Researcher: Which surface of the target does the binder cover? The target is Ragulator complex protein LAMTOR3 from Psyllidae, possibly just one domain of it, and the binder is a 64-residue minibinder.

Target: MIEEINKYLSEQMKKVNELYCLIITDRDGVPIIKILNEKCPETSMKQPIFLSTFSTASDQASKLGLGKNESILCIYKNYQILQVNYFPFIIRYIASHKVNTGHMYTLHDHIKPVIEELKLSIGQSIVQ

Starting binder: MKKYILKIPDPGAPVVVLKFDSGRILIGLQDENGNTEFEEMEGENFDARYDEESDSAIVRPLDN

Folding the sequences together gives this model.
């Protein structure tokens, strides 16, 4: 089940040039699925401001009266990091600064059905 | 069509784009203390990249 999800996600990631990493975590940032391509630089994984604080930043943004925050994109000199709320998960996309940002959003839309399968798989285990 | 060009400082905090379930989009530059002044971008879709010549993030609304 998880292995099939990993394989599907890996194949979908290839459709986005310059995408380095796709990580699915719980709300506390604990990794559930982590898919890296071989070009993923370790420095992109070490940006501390967003990797540990997305939930807090997103909750604060949701208080601005503009609706619920769906995503936060950070643009750095060497890469972009897109983090998306998909309850109960946080989905992180790490990419080269050259990435087509629209393709990352399209990828997110395409993988939603698989993320729903992940929810059911984990929810069944928790409920027992 | 308005384009946003935000110079990323060195050593830089990121340019930050917030997207909401309403379709509204805010853009700003986060400082080293984590503070950001946001400006609302028109449109519901955008493209973004880093431009090495200007040392800036370029963010533009898409017409669709």
């Amino acid at each position: 089940m998880i292995e099939e999800i990993n394989k599907y996600l890996s194949e979908q990631m290839k459709k986005v040039n310059e995408l380095y990493c796709l990580i699915i975590t719980d709300r506390d940032g604990v990794p559930i699925i982590k898919i890296l391509n071989e070009k993923c630089p370790e420095t992109s994984m070490k940006q501390p401001i967003f990797l540990s604080t997305f939930s807090t930043a997103s909750d604060q943004a949701s208080k601005l009266g503009l609706g619920k925050n769906e995503s936060i994109l950070c643009i750095y000199k060497n890469y972009q990091i897109l983090q998306v709320n998909y309850f109960p998960f946080i989905i992180r996309y790490i990419a080269s600064h050259k990435v087509n940002t629209g393709h990352m959003y399209t990828l997110h839309d395409h993988i939603k059905p698989v993320i729903e399968e992940l929810k059911l798989s984990i929810g069944q285990s928790i409920v027992q | 069509m308005k384009k946003y060009i935000l110079k990323i400082p060195d050593p830089g905090a990121p340019v930050v784009v917030l997207k909401f379930d309403s379709g509204r989009i805010l853009i700003g530059l986060q400082d080293e203390n984590g503070n950001t002044e946001f400006e609302e971008m028109e449109g519901e879709n955008f493209d973004a990249r880093y431009d090495e010549e200007s040392d800036s993030a370029i963010v533009r609304p898409l017409d669709n």

Modeller: It covers an exposed strand edge and the helices and loops on either side. The binder's second strand pairs with the target's Glu70 to Ile75 through backbone hydrogen bonds. All structures here are computed, and each mutation's effect is inferred from a predicted interface rather than measured.

Researcher: The first design combines D21E, Q30I and Y50E. What do the original residues do?

Modeller: The binder's Asp21, in a loop, hydrogen-bonds to the backbone of the target's Lys68 and touches Glu70. Gln30, in another loop, grazes the target's Phe50, while Tyr50, on the fourth strand, lies against Lys77 and His97. The combination is predicted to impair binding. Glu21 loses one bond and the Glu70 contact, and neither Ile30 nor Glu50 settles against the target. Any of the three could be responsible.

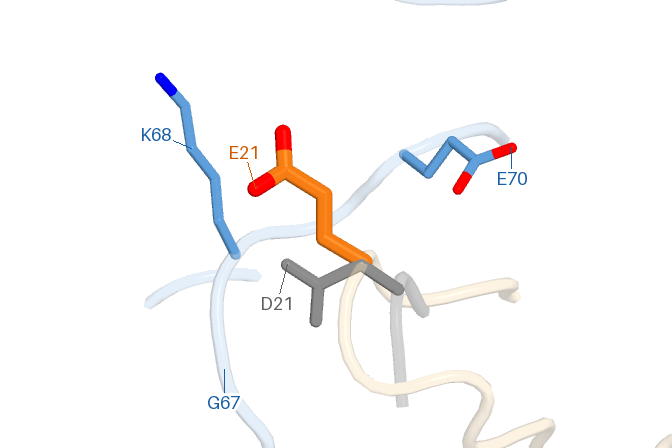
D21E beside the target's Gly67, Lys68 and Glu70, with the old side chain gray, the new one orange and target residues blue. Here and below, any dashes link polar atoms that lie close in one sampled model; a bond that most other predictions lack is treated as absent in the text.

Researcher: What about V17L, on the pairing strand?

Modeller: Val17 meets the target's Leu73 with both backbone and side chain. Leucine scores below the starting design, although it keeps those contacts and adds Ile75. Valine's branching close to the backbone may suit a strand better.

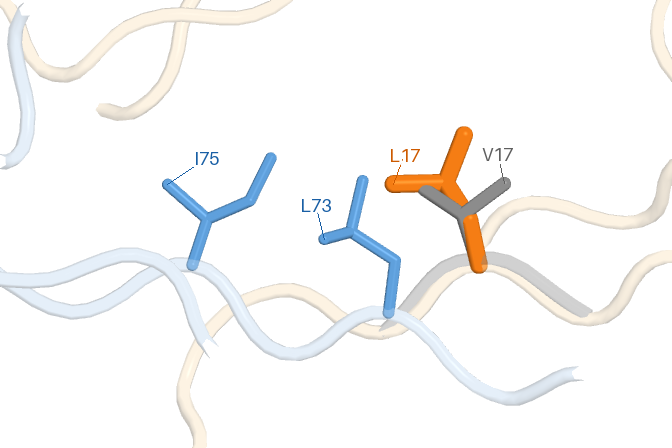
V17L with the target's Leu73 and Ile75.

Researcher: And R49N, on the fourth strand?

Modeller: Arg49 only brushes the target's Gln80 and His97. Replacing it is predicted to be harmful. Asparagine retains just the faint Gln80 contact, a change too small to explain the result well.

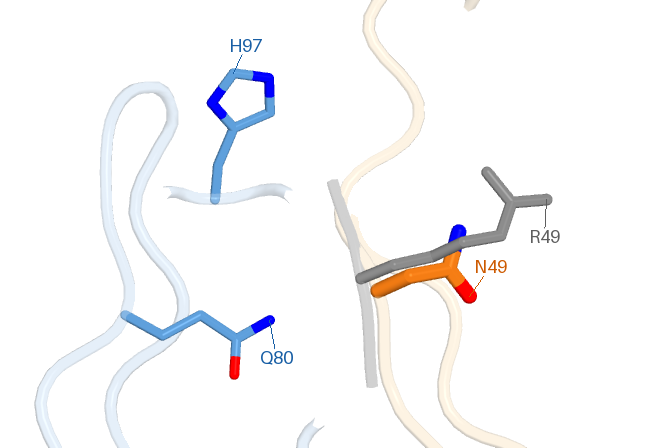
R49N with the target's Gln80 and His97.

Researcher: How does K19N fare?

Modeller: Lys19, on the pairing strand, bonds through its backbone to the target's Asn69, Glu70 and Ser71, and rests against Tyr105. The mutation is predicted to diminish binding. Asparagine keeps the backbone bonds and adds hydrogen bonds to Ser71 and Tyr105, but no longer packs against the ring. Lysine's long hydrocarbon stem may be worth more than those polar contacts.

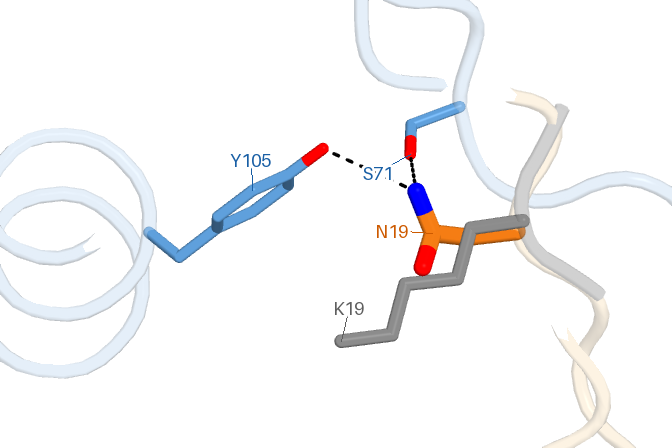
K19N with the target's Ser71 and Tyr105.

Researcher: What happens with P9D?

Modeller: Pro9 sits in a loop, just within reach of the target's Lys77. This design scores below the start. Aspartate forms no salt bridge with that lysine and merely grazes the target's Phe50, so the contacts offer little explanation.

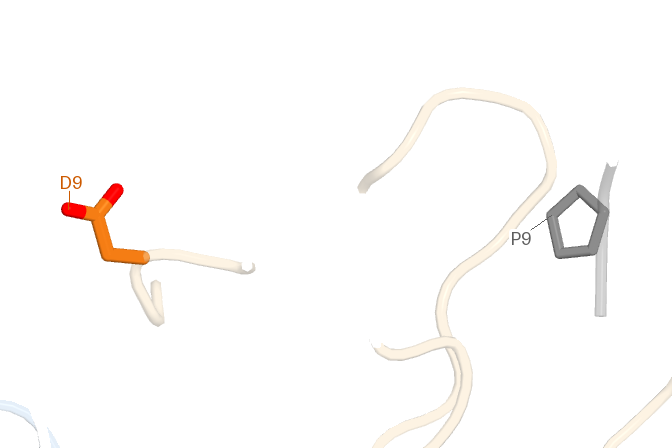
P9D, with the old binder laid onto the new pose and no target residue close enough to draw.

Researcher: Suppose P9Y, F20Y and Y50L come together?

Modeller: Pro9 and Tyr50 are both by the target's Lys77, and Phe20, on the pairing strand, nestles among Ala61, Leu66, Lys68 and Asn69. The set is predicted to impair binding. Tyr9 reaches the target's Thr53, and Tyr20 bonds to the Ala61 backbone, but Leu50 loses His97. The binder's Arg24 and Ala57 also lose contact with Leu66 and Ile75, respectively. The three effects cannot be separated.

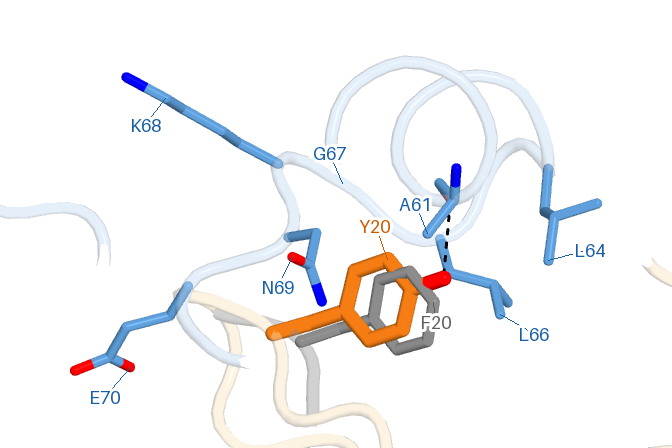
F20Y with the target's Ala61, Leu64 and Leu66 to Glu70.

Researcher: What does V16L do?

Modeller: Val16, on the pairing strand, lightly touches the target's Ile72, Leu73 and Cys74. Leucine is predicted to be harmful. It sits more firmly against Cys74, but the salt bridge from the binder's Asp55 to Lys77 disappears. The extra bulk may shift the binder.

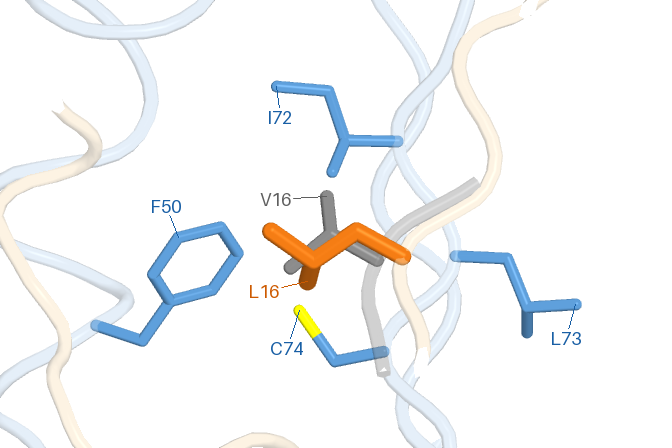
V16L with the target's Phe50, Ile72, Leu73 and Cys74.

Researcher: What about L18K, F20N and A48V?

Modeller: Leu18 lies against the target's Ile72, Phe20 occupies the site by Ala61 and Leu66, and Ala48, on the fourth strand, bonds through its backbone to Gln80 and Thr101. This design scores far below the start. Its placement is too uncertain to read contacts from. Putting charged or polar groups against hydrophobic surface is a plausible cost, as is crowding at position 48.

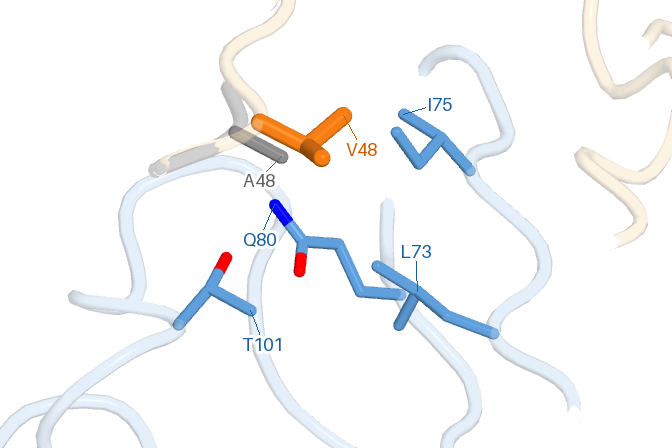
A48V laid onto the earlier design's pose, with the target's Leu73, Ile75, Gln80 and Thr101.

Researcher: And I8M?

Modeller: Ile8, in a loop, leans on the target's Tyr76 and Lys77. Methionine is predicted to improve binding, making this the best design so far. It keeps both partners, and the binder's Ala48 now meets Ile75. A flexible, unbranched side chain may let the surfaces settle together more closely.

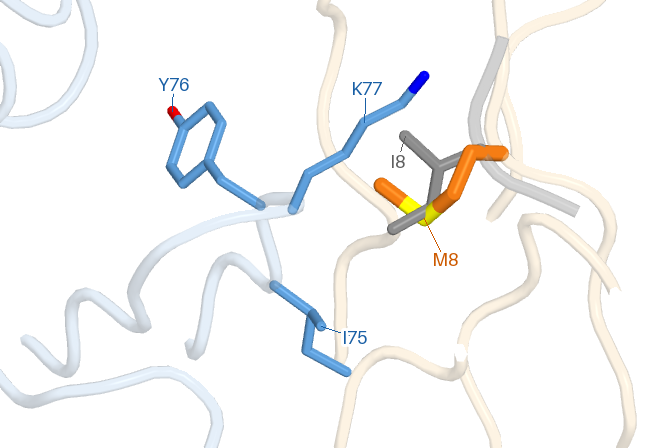
I8M with the target's Ile75, Tyr76 and Lys77.

Researcher: With Met8 carried forward, what do V15R, D21N and D47Q do?

Modeller: Val15 pairs with and rests against the target's Ile75, Asp21 holds Lys68, and Asp47, on the fourth strand, skims Val99 to Thr101. Together the mutations are predicted to diminish binding. Arg15 and Asn21 preserve the old contacts, and Gln47 brushes only Thr101. Elsewhere the binder gains contacts around the target's Leu64, while Met8 leaves Tyr76 and Lys77 and Pro14 leaves Cys74. That looks like an unfavorable tilt, with no single mutation clearly responsible.

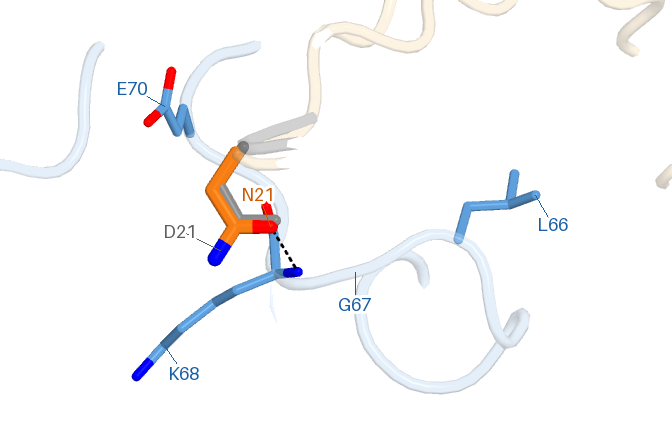
D21N with the target's Leu66, Gly67, Lys68 and Glu70.

Researcher: What about D55N alone?

Modeller: Asp55, on the fifth strand, forms the salt bridge to the target's Lys77. The swap is predicted to be harmless, scoring about level, and is not kept. Asparagine hydrogen-bonds to the same lysine, as does the Met8 backbone, so the charge appears dispensable.

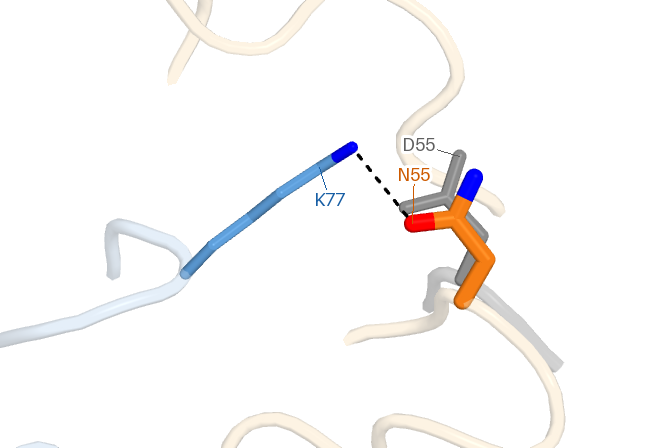
D55N with the target's Lys77.

Researcher: How about A13P, Q30M and R49F?

Modeller: The loop residues Ala13 and Gln30 have no lasting partner in the best design so far, and Arg49 skims the target's Ile75, Gln80 and His97. Predicted binding is about unchanged, so none is kept. Met30 lies along the target's helix at Thr53, Thr56 and Ala57, while Pro13 and Phe49 make little or no contact. The binder's Ser22 loses its bond to Leu66, among other shifts, and gains and losses may cancel.

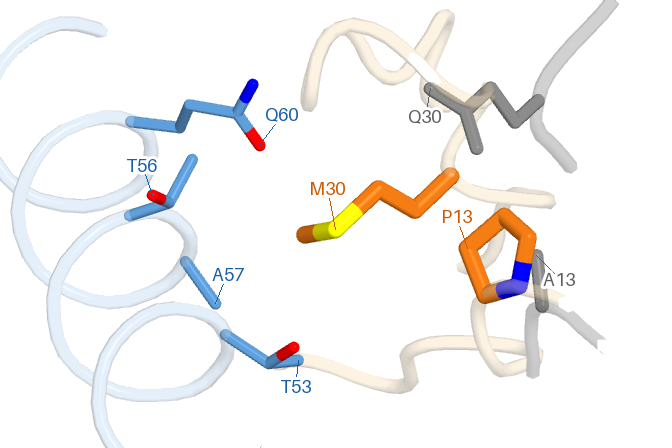
Q30M and A13P with the target's Thr53, Thr56, Ala57 and Gln60.

Researcher: And V15R with V16M and A48S?

Modeller: Val15 and Ala48 both touch the target's Ile75, and Val16 sits loosely by Cys74. This combination is predicted to be very harmful. Arg15 keeps Ile75 and Met16 presses on Cys74, while Ser48 bonds to Gln80 and Thr101 but loses Ile75. Met8 and Pro14 come away as in the other V15R design, which casts suspicion on arginine without isolating it.

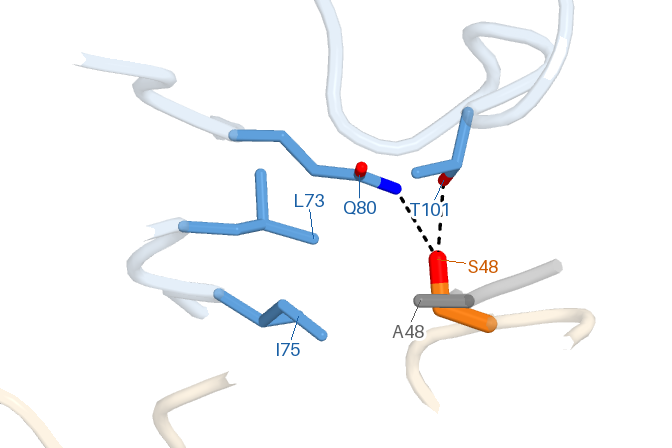
A48S with the target's Leu73, Ile75, Gln80 and Thr101.

Researcher: What if F20Y, Q30M and D55N are combined?

Modeller: Phe20 sits by the target's Ala61 and Leu66, Gln30 is unengaged, and Asp55 pairs with Lys77. The trio is predicted to boost binding and becomes the best design so far. Tyr20 keeps the ring's contacts, adds Gly67 and bonds to the Ala61 backbone. Met30 covers the target's Thr53, Thr56 and Ala57, and Asn55 bonds to Lys77. Although the binder's Asp21 and Ser22 each lose a hydrogen bond, the wider coverage of the helix may outweigh that. Credit belongs to the set, since each mutation also appears in a design that brings no gain.

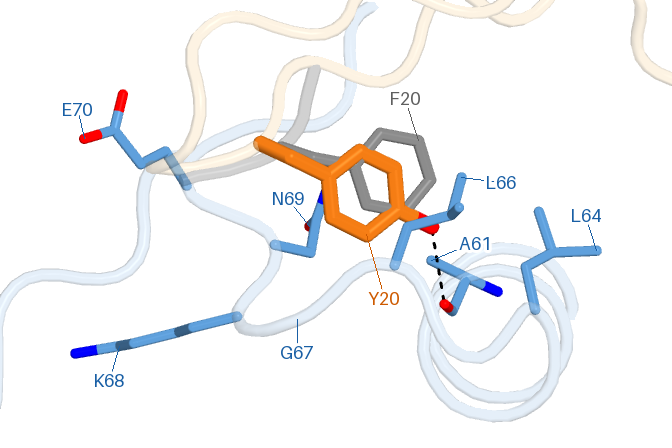
F20Y with the target's Ala61, Leu64 and Leu66 to Glu70.

Researcher: Building on that, what do P11I, P14W and Y50S do?

Modeller: Both prolines are in a loop, Pro11 brushing the target's Tyr76 and Lys77, and Pro14 resting on Thr53, Cys74 and Tyr76. Tyr50 lies against Lys77 and His97. The design scores far below the best design so far. Ile11 takes over Thr53 and Cys74, Trp14 moves against Tyr76 and Lys77, and Ser50 bonds to Lys77 and His97. Meanwhile Met8, Lys19 and Met30 each lose a partner. Removing two prolines may reshape the loop, though losing the tyrosine ring could also matter.

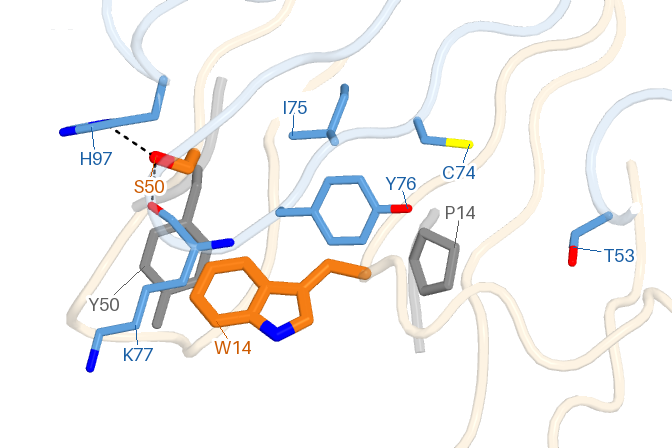
P14W and Y50S with the target's Thr53, Cys74 to Lys77 and His97.

Researcher: And Y20R?

Modeller: Tyr20 fills the site between the target's Ala61 and the loop from Leu66 to Asn69. Arginine is predicted to impair binding. It touches the same residues and trades the Ala61 bond for several to the loop, but the binder's Val17 and Lys19 lose contacts along the strand. An aromatic ring probably fits here with less disturbance to the pairing.

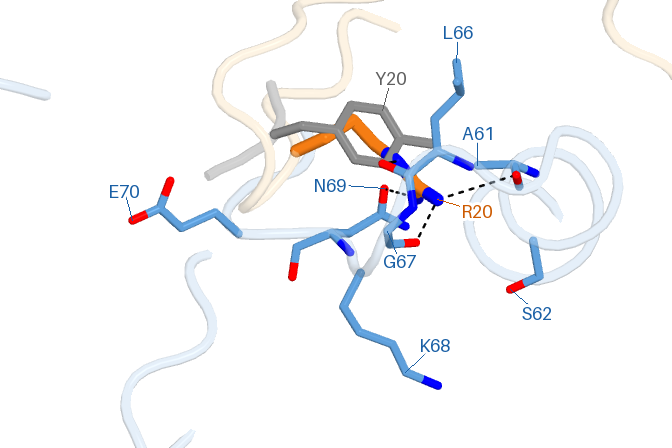
Y20R with the target's Ala61, Ser62 and Leu66 to Glu70.

Researcher: Which design is best overall?

Modeller: The one carrying I8M, F20Y, Q30M and D55N. It scores far above the start, with a confidently predicted interface.

Final binder: MKKYILKMPDPGAPVVVLKYDSGRILIGLMDENGNTEFEEMEGENFDARYDEESNSAIVRPLDN

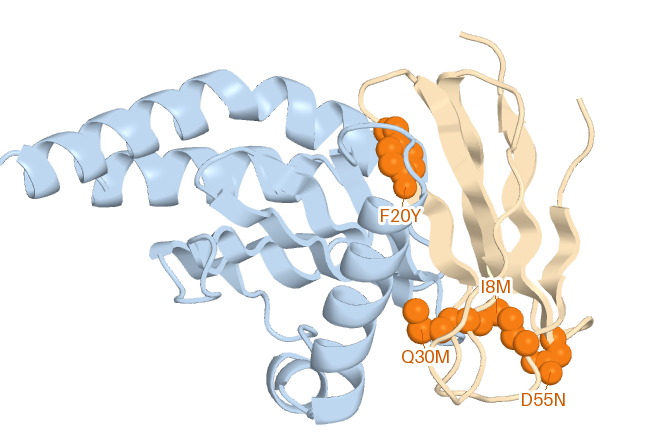
The whole final complex, with the target pale blue, the binder pale orange and side chains that differ from the start as orange spheres.

Researcher: What does this target want from a binder?

Modeller: The predictions favor a strand paired with the target's Glu70 to Ile75 through binder positions 15, 17 and 19. They prefer valine to leucine at 16 and 17, and lysine to asparagine at 19, against Tyr105. On one side, the favored design has hydrophobic Leu18, aromatic Tyr20 and Met30 along the target's helix and adjoining loop. On the other, Phe46 and small Ala48 cover Leu73 and Ile75. Around the target's Lys77, it uses flexible Met8, the Tyr50 ring and a hydrogen-bonding residue at 55 that need not be charged.

The predictions argue against arginine at 20 and against the swaps P9D and R49N. Less certainly, because the mutations come in groups, they discourage charge at 15 or 18 and replacing Pro11, Pro14, Ala48 or Tyr50. Extra hydrogen bonds are a poor trade in these models when existing packing is lost.